# Tuning a nanobody against a cold-shock protein

The target is a cold-shock protein from Alphaproteobacteria: MALGTVKWFSTTKGYGFIRPDEGARDIFVHITALRRSGLAGLVEGERVEFELTQDSEGKASATSLRLLASAPQDKGAPDPSGD

The binder starts as this 126-residue nanobody: QVQLQESGGGLVAAGGSLRLSCAASGNLRGSLLNGWYRQAPGKERELVASIPFTGDIFYADSVKGRFTISRDNAKNTVYLAMASLKPEDTAVYYCAAVIDINFDSGSSTVKVTEYWGQGTQVTVSS

In silico complex, binder last:
Amino acid sequence: MALGTVKWFSTTKGYGFIRPDEGARDIFVHITALRRSGLAGLVEGERVEFELTQDSEGKASATSLRLLASAPQDKGAPDPSGD
Amino acid sequence: QVQLQESGGGLVAAGGSLRLSCAASGNLRGSLLNGWYRQAPGKERELVASIPFTGDIFYADSVKGRFTISRDNAKNTVYLAMASLKPEDTAVYYCAAVIDINFDSGSSTVKVTEYWGQGTQVTVSS
């Protein structure tokens, strides 16, 4: 099992990414992995435990997701839309 | 660098079937998933079905049991078999490929690009 922080997830696109605590590359997560884990979505900044699955070409994805206690949210980011 | 071409749309009576194809060309290394989306007039584009390279297939509830997505990796082609079509399935259908374009670059950073076809019209008459 690995630990990471949700980078982003879009239910309308059906995928997103997790930034792992260890390792260099962000990890792909598909909406079906959320559904099999009993999750409706993921929110940027959430802490997650997950299993890393790779195919023969080294393409990795996250499965068996479990939310941990909420991480403190970010500083400041939100509104900037200064539109 | 990646091009997607949909085909197989058209006019079909309610209850009928169509099979959409999406042929991909270009550098497909780093592919993460293929998907079919649709957009009816006046509505936002919605995810219909998604097939990742690692993991399970997703179907929207409105099409589950009627539509089947598949991929032929030898032909670089993704299909959407549509059965029991209803007038509410009328839309332009777009295929998409989601690709990490840094997969072979030696970079540790994932850089995701979404490629889209130009769309194929499906019209289901009542």
């Amino acid at each position: 099992m690995a630990l990471g922080t949700v980078k982003w997830f879009s239910t309308t696109k059906g995928y997103g990414f997790i930034r792992p605590d260890e390792g260099a590359r962000d990890i792909f997560v598909h909406i079906t992995a959320l559904r099999r884990s009993g999750l409706a979505g993921l929110v940027e900044g959430e802490r997650v435990e997950f299993e890393l699955t790779q195919d023969s070409e080294g393409k990795a994805s996250a499965t068996s997701l479990r939310l941990l206690a909420s991480a403190p949210q970010d500083k400041g980011a939100p509104d900037p839309s200064g539109d | 660098q990646v091009q997607l071409q949909e085909s197989g749309g058209g006019l079909v009576a309610a209850g009928g079937s169509l099979r959409l194809s999406c042929a991909a060309s270009g550098n497909l290394r780093g592919s993460l998933l293929n998907g079919w989306y649709r957009q009816a007039p006046g509505k936002e584009r919605e995810l219909v079905a998604s097939i990742p390279f690692t993991g399970d297939i997703f179907y929207a509830d409105s099409v589950k049991g009627r539509f089947t997505i598949s991929r032929d990796n030898a032909k670089n082609t993704v299909y959407l078999a549509m059965a029991s079509l209803k007038p509410e399935d009328t839309a332009v259908y777009y295929c998409a490929a989601v690709i990490d374009i840094n997969f072979d670059s030696g970079s540790s950073t994932v850089k995701v690009t979404e490629y889209w076809g130009q769309g194929t019209q499906v019209t289901v008459s009542s």

The target's site centres on strands bearing Tyr15, Phe17, Phe28, His30 and Lys59. Around them lie loops with Lys13, Arg25 and Glu57, and a helical stretch with Ile31, Thr32, Arg35 and Arg36. The nanobody meets it mainly through CDR1 (around positions 29–33), CDR2 (50–58) and CDR3 (98–114), numbered sequentially rather than by an antibody scheme.

Every structure and verdict here comes from prediction, not from measured affinity. Each mutant is built from, and compared with, the best so far, called the working design.

## 1. How do Leu32Trp, Asp56Tyr, Val98Ala and Asn102Ser fare?

The mutant ranks worse. Trp32 extends leucine's reach to the target's Lys59 and Ala60, while Tyr56 gains target Arg36 but loses a backbone hydrogen bond to His30. The smaller CDR3 residues keep their partners, and binder Thr54 leaves target Ser61. Wider contact alone is evidently not enough.

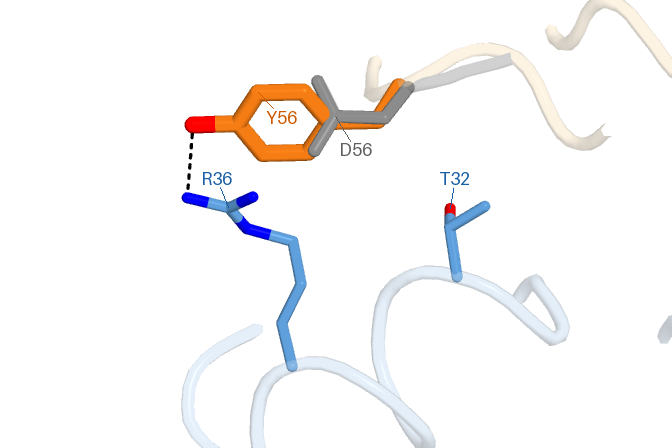
Asp56Tyr beside target Thr32 and Arg36, with the old side chain gray, the new one orange and target residues blue. In every panel, a dashed line is a polar contact in that particular model; the text goes by what most predictions agree on, which may be fewer bonds.

## 2. What follows from Gly30Trp, Ser107Tyr and Glu114Tyr?

The modelled interface deteriorates sharply. Tyr114 still hydrogen-bonds to target Tyr15 but cannot replace glutamate's salt bridge with Lys13, a plausible cost. Framework Tyr37 also loses its bond to that lysine's backbone. The large rings at binder positions 30 and 107 find no new partners.

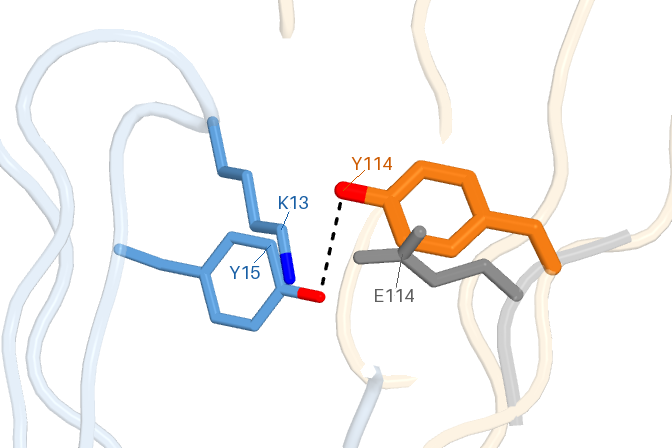
Glu114Tyr with target Lys13 and Tyr15.

## 3. What do Leu32Lys and Asp100Asn do?

They rank far lower, and the model cannot place the binder reliably. Lysine puts a charge where leucine covered the target's Phe17 and Phe28, and asparagine removes the charge that paired with its Arg25. Either could be responsible.

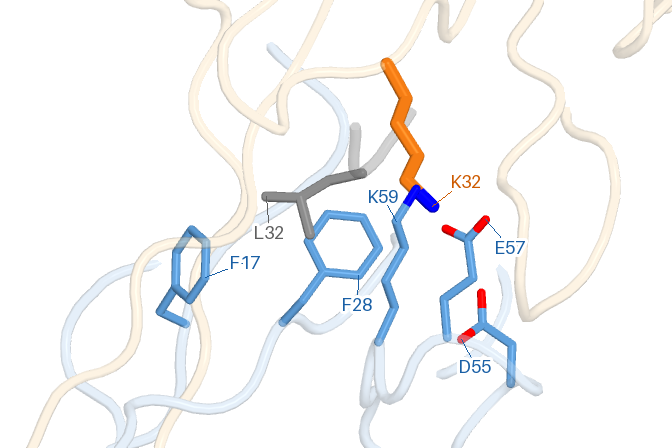
Leu32Lys overlaid on the earlier pose, near target Phe17, Phe28 and Lys59.

## 4. How does the complex respond to Leu32Glu, Phe58Asp, Ser107Trp and Ser108Ile?

The set is predicted to destabilize it greatly, leaving no dependable pose. Acids replace both Leu32 and Phe58, which lay against the target's Ile31, Thr32 and Arg35. Burying carboxylates in these nonpolar contacts is probably costly, though the bulkier CDR3 residues may contribute.

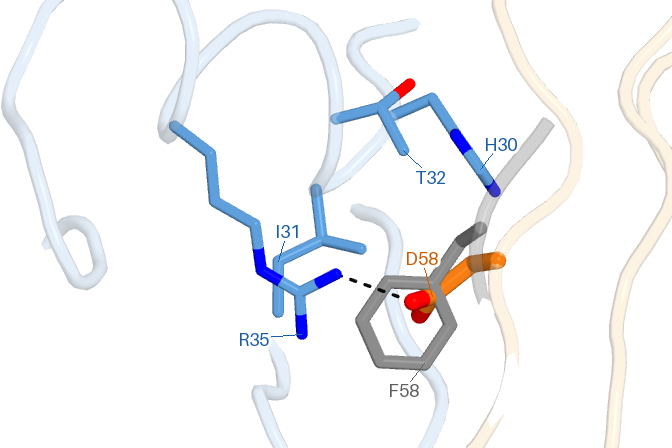
Phe58Asp with target Ile31, Thr32 and Arg35.

## 5. What about Ser31Asn, Phe58Leu, Ser108Val and Glu114Leu?

This mutant ranks far worse, with an uncertain pose. Leucine keeps position 58 hydrophobic but lacks the ring that spanned the target's helix, and at 114 it can neither pair with target Lys13 nor hydrogen-bond to Tyr15. Both losses are suspects, but neither is isolated.

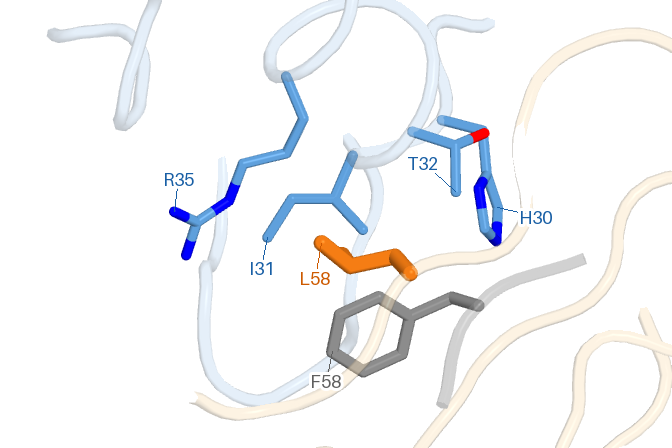
Phe58Leu with target Ile31, Thr32 and Arg35.

## 6. Where do Phe53Ile, Phe103Val and Val110Leu lead?

Predicted binding is reduced. Ile53 settles against the target's Lys59, but Val103 gives up that lysine and only grazes Arg25. Leu110 keeps target Phe17 and Asp26 while losing Arg25, suggesting that the longer side chain fits less well.

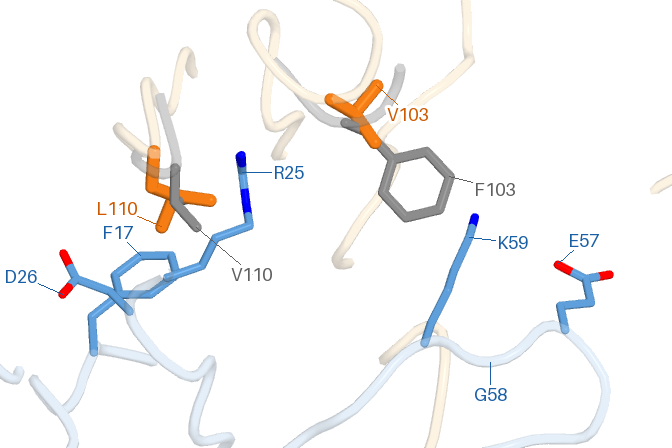
Val110Leu and Phe103Val with target Phe17, Arg25, Asp26 and Lys59.

## 7. What comes of Ser50Gly, Ser107Thr and Val112Pro?

The mutant ranks much lower and has no trustworthy placement. Glycine removes the hydroxyl from a position that hydrogen-bonded to target His30. Proline replaces a valine resting on target Phe17 and may distort the CDR3 backbone.

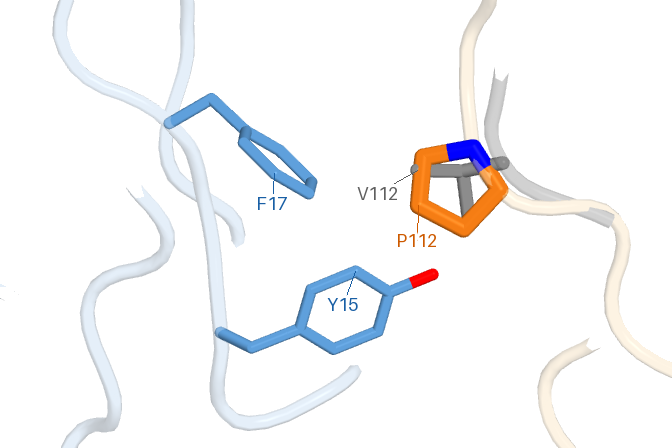
Val112Pro overlaid on the earlier pose, with target Tyr15 and Phe17.

## 8. How do Gly30Lys, Phe53Leu, Phe58Tyr and Glu114Leu compare?

The modelled interface deteriorates markedly. Leu53 gains the target's Asp55 and Lys59, but Tyr58 loses its Arg35 and Lys30 adds no firm contact. Leu114 abandons target Lys13 and only brushes Tyr15, again suggesting that this position needs its acid.

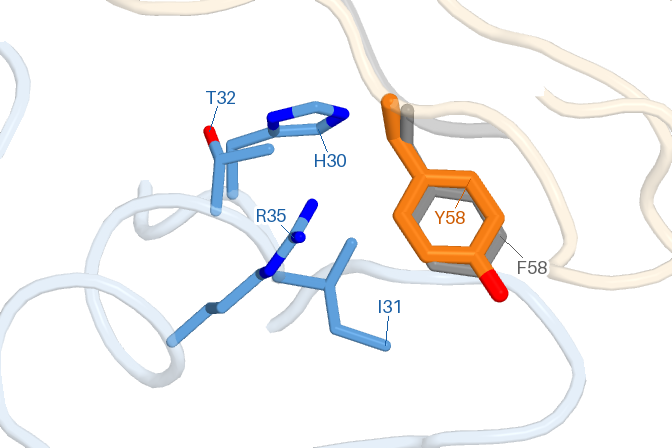
Phe58Tyr with target Ile31, Thr32 and Arg35.

## 9. What happens with Leu33Met, Asn102Gln, Val112Arg and Glu114His?

They rank far worse, and the binder's position becomes unclear. Leu33 and Val112 covered the target's Tyr15, Phe28 and Phe17, where a flexible methionine and a charged arginine may sit poorly. His114 also removes the negative charge facing target Lys13.

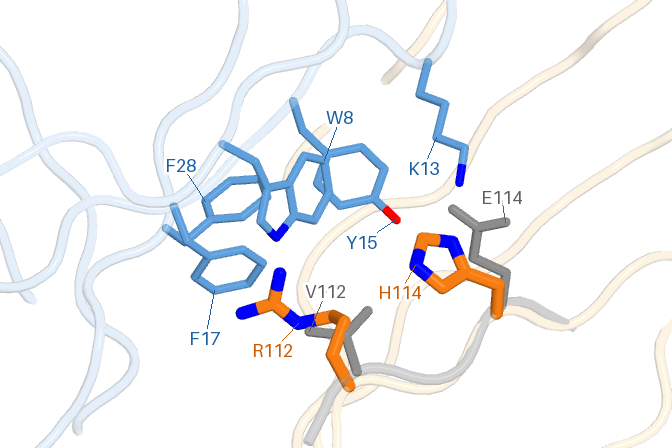
Glu114His and Val112Arg overlaid on the earlier pose, with target Lys13, Tyr15 and Phe17.

## 10. What is the effect of Ser107Asp and Ser108Tyr?

Predicted binding is essentially unchanged, so the starting sequence remains the working design. Binder position 107 bonds to target Arg25 through its backbone, which aspartate preserves, and Tyr108 rests on target Ala24 as serine did. This part of CDR3 seems tolerant.

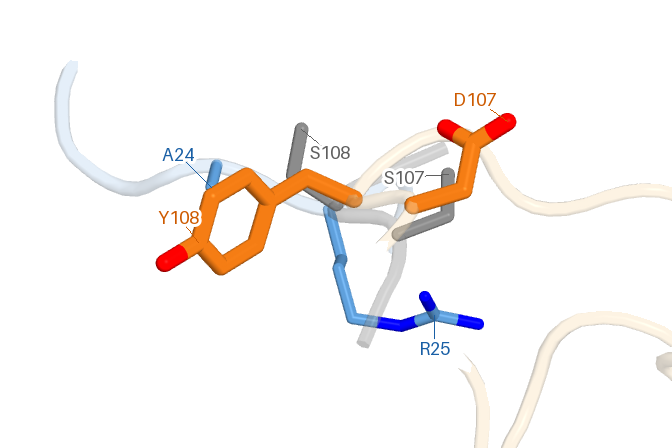
Ser108Tyr and Ser107Asp with target Ala24 and Arg25.

## 11. How do Ser31Gly, Leu32Phe, Leu33Met and Asp56Glu perform?

Together they are predicted to destabilize the complex severely. Glu56 gains a salt bridge with target Arg36, but CDR1 loosens: Gly31 loses the backbone bond to target Lys59, Phe32 misses Phe17, and Met33 makes no lasting contact. Uncovering the aromatic patch probably outweighs the new ion pair.

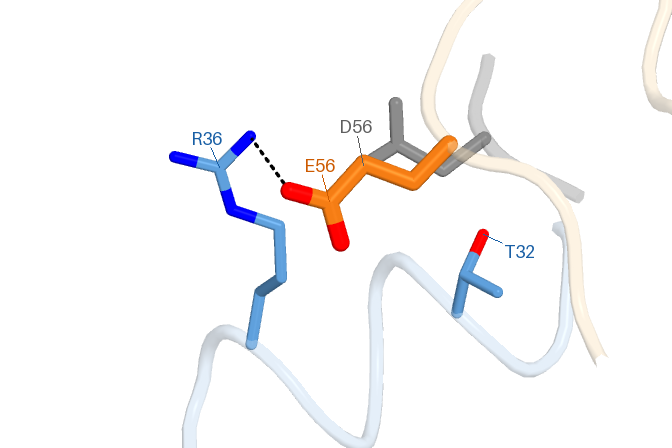
Asp56Glu with target Thr32 and Arg36.

## 12. What do Asp56His and Phe103Ile bring?

The mutant ranks better and becomes the working design. His56 keeps the backbone bond to target Thr32, loses the one to His30, and hydrogen-bonds to Arg36. Ile103 trades target Lys59 for a faint touch on Arg25, while binder Ser108 gains a backbone bond with target Asp26. Tyr56 and Val103 made similar contacts in lower-ranking mutants, so contacts do not fully explain the gain.

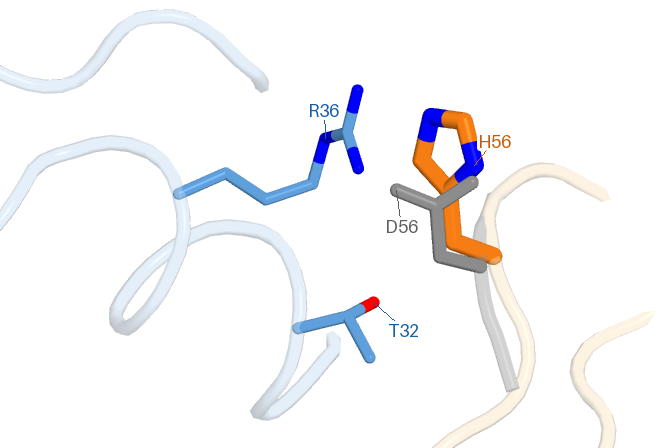
Asp56His with target Thr32 and Arg36.

## 13. Where do Leu32Tyr, Thr54Asn, His56Asp and Phe58Tyr take the design?

The modelled interface improves, and all four mutations are carried forward. Tyr32 covers the target's Phe17 and Phe28 and reaches Lys59, while Asn54 turns simple contact with target Thr53 into a hydrogen bond. The restored Asp56 now forms a salt bridge with target Arg36, and Tyr58 keeps phenylalanine's partners. Binder Arg29 and Gly30 also engage target Glu57, although the bond from Ser108 to Asp26 goes. No single mutation can claim the credit.

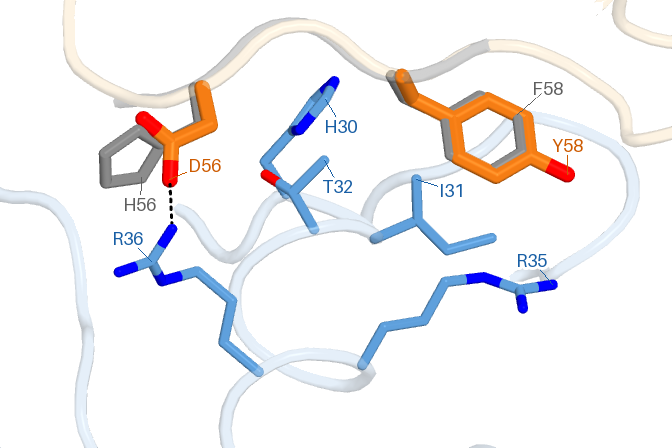
His56Asp and Phe58Tyr with target Ile31, Thr32, Arg35 and Arg36.

## 14. What results from Asn54Gln and Tyr58Phe?

The ranking holds about level, and the working design stays. Gln54 loses the hydrogen bond to target Thr53, while Phe58 meets the same helix residues as tyrosine. Unless the two effects cancel, neither that bond nor the tyrosine hydroxyl matters much.

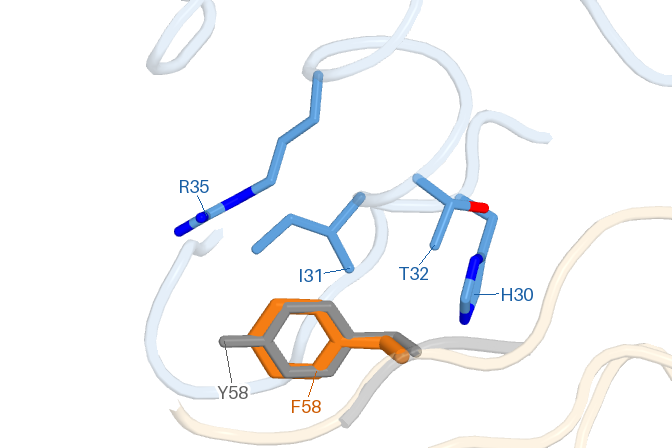
Tyr58Phe with target Ile31, Thr32 and Arg35.

## 15. How do Tyr58Trp, Asp100Glu and Ser107Ala turn out?

Predicted binding is greatly reduced. Trp58 keeps only target Ile31, suggesting that its double ring is too large to lie along the helix. Glu100 retains the salt bridge with target Arg25, but Ala107 loses its backbone bond there, and binder Asn54 and Val112 lose target Thr53 and Tyr15, respectively. New backbone bonds to target Asp26 do not compensate.

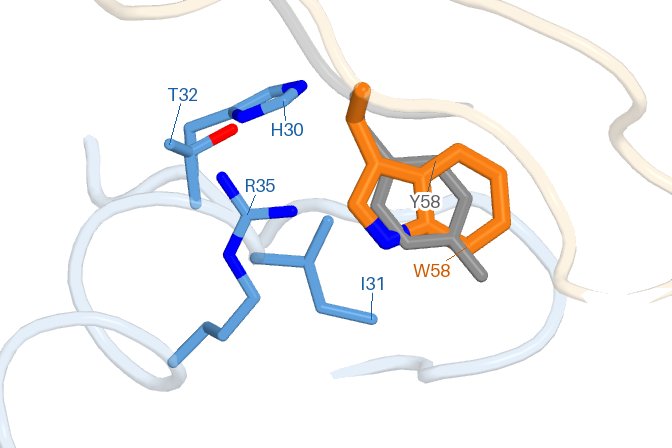
Tyr58Trp with target Ile31, Thr32 and Arg35.

## 16. What about Asn54Gln, Asp56Ser, Tyr58Val and Asp100Tyr?

The mutant ranks far lower, with no reliable pose. It removes the acids that paired with the target's Arg36 and Arg25 and shrinks the ring against the helix to a valine. These are likelier causes than Gln54, which was tolerated earlier.

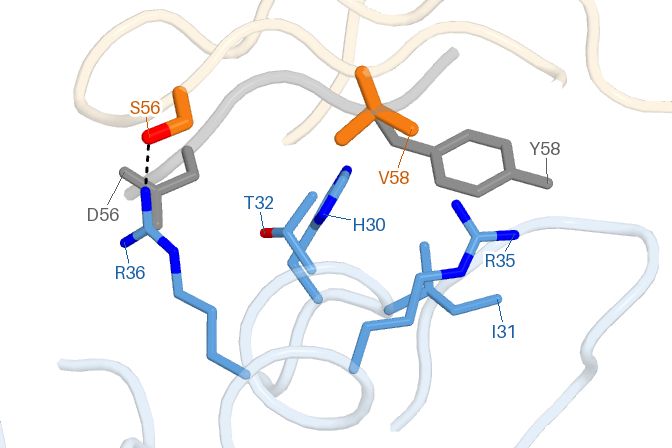
Tyr58Val and Asp56Ser with target Ile31, Thr32, Arg35 and Arg36.

## 17. What follows from Asn54Met, Tyr58Lys and Val112Trp?

The design ranks far worse, and its placement is doubtful. Lys58 would bring positive charge close to target Arg35, and Trp112 may crowd the spot where valine met target Tyr15 and Phe17. Met54 also lacks asparagine's hydrogen-bonding amide.

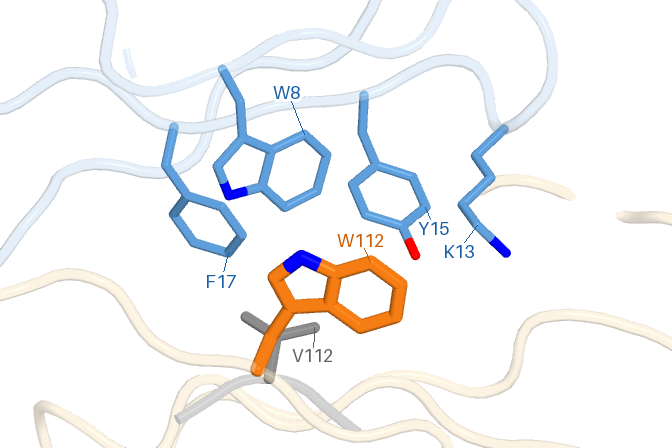
Val112Trp with target Tyr15 and Phe17.

## 18. How do Ser31Leu, Tyr58Phe and Lys111Glu fare?

Predicted binding is improved, and this becomes the working design. Leu31 keeps the backbone bond to target Lys59, and Phe58 keeps its helix contacts. Glu111 only skims target Lys7, but reversing the charge may suit that basic neighbour. Binder Pro52 and Phe53 gain contact with target Phe28, and Phe53 with Asp55, while Ile103 leaves Lys59. The individual contributions remain unresolved.

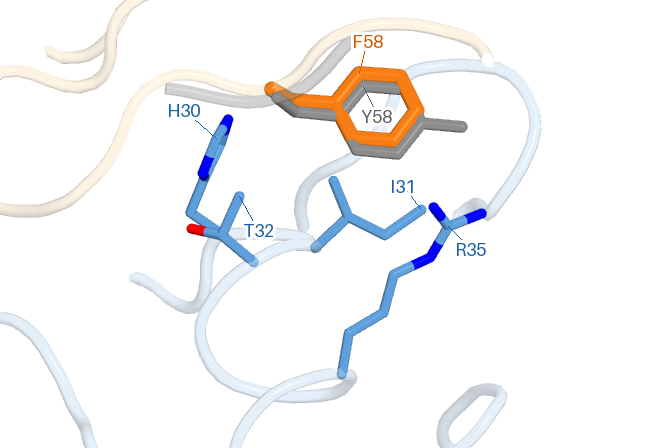
Tyr58Phe with target Ile31, Thr32 and Arg35.

## The resulting design and what the target wants

Mutant 18 is the best overall. It ranks far higher than the start, with a confidently modelled interface, and carries Ser31Leu, Leu32Tyr, Thr54Asn, Phe103Ile and Lys111Glu.

Its sequence is: QVQLQESGGGLVAAGGSLRLSCAASGNLRGLYLNGWYRQAPGKERELVASIPFNGDIFYADSVKGRFTISRDNAKNTVYLAMASLKPEDTAVYYCAAVIDINIDSGSSTVEVTEYWGQGTQVTVSS

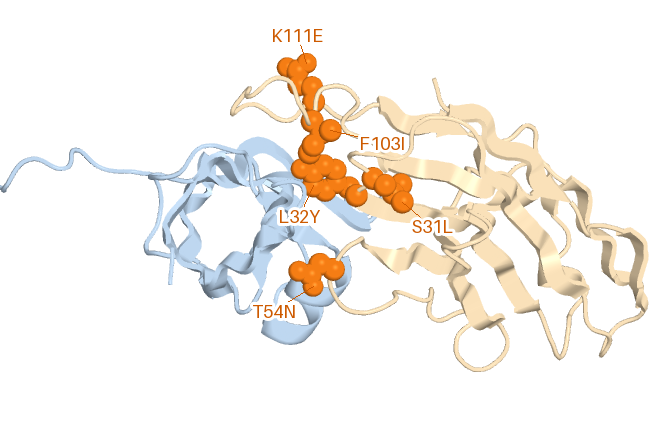
The final complex, with the target pale blue, the binder pale orange and side chains that differ from the start as orange spheres.

Because mutations always came in groups, lessons about single positions are inferences. The predictions favor a close-fitting, uncharged cover over the target's Tyr15, Phe17 and Phe28: tyrosine or leucine at binder position 32, leucine at 33, and compact valines at 110 and 112. Against the target's helix they favor phenylalanine or tyrosine at 58.

Around this core, they favor acids facing the target's basic residues: binder Asp100 with Arg25, Glu114 with Lys13, and Asp56 with Arg36, although histidine also serves at 56. Binder Ser50 supplies a hydrogen bond to target His30, and positions 54, 107 and 108 allow some variety.

The predictions disfavor charges at binder positions 32, 58 and 112, tryptophan at any of those three, methionine at 33, and losing the acid at 100 or 114. Extra bulk or a new salt bridge is not expected to help if the aromatic patch is left uncovered.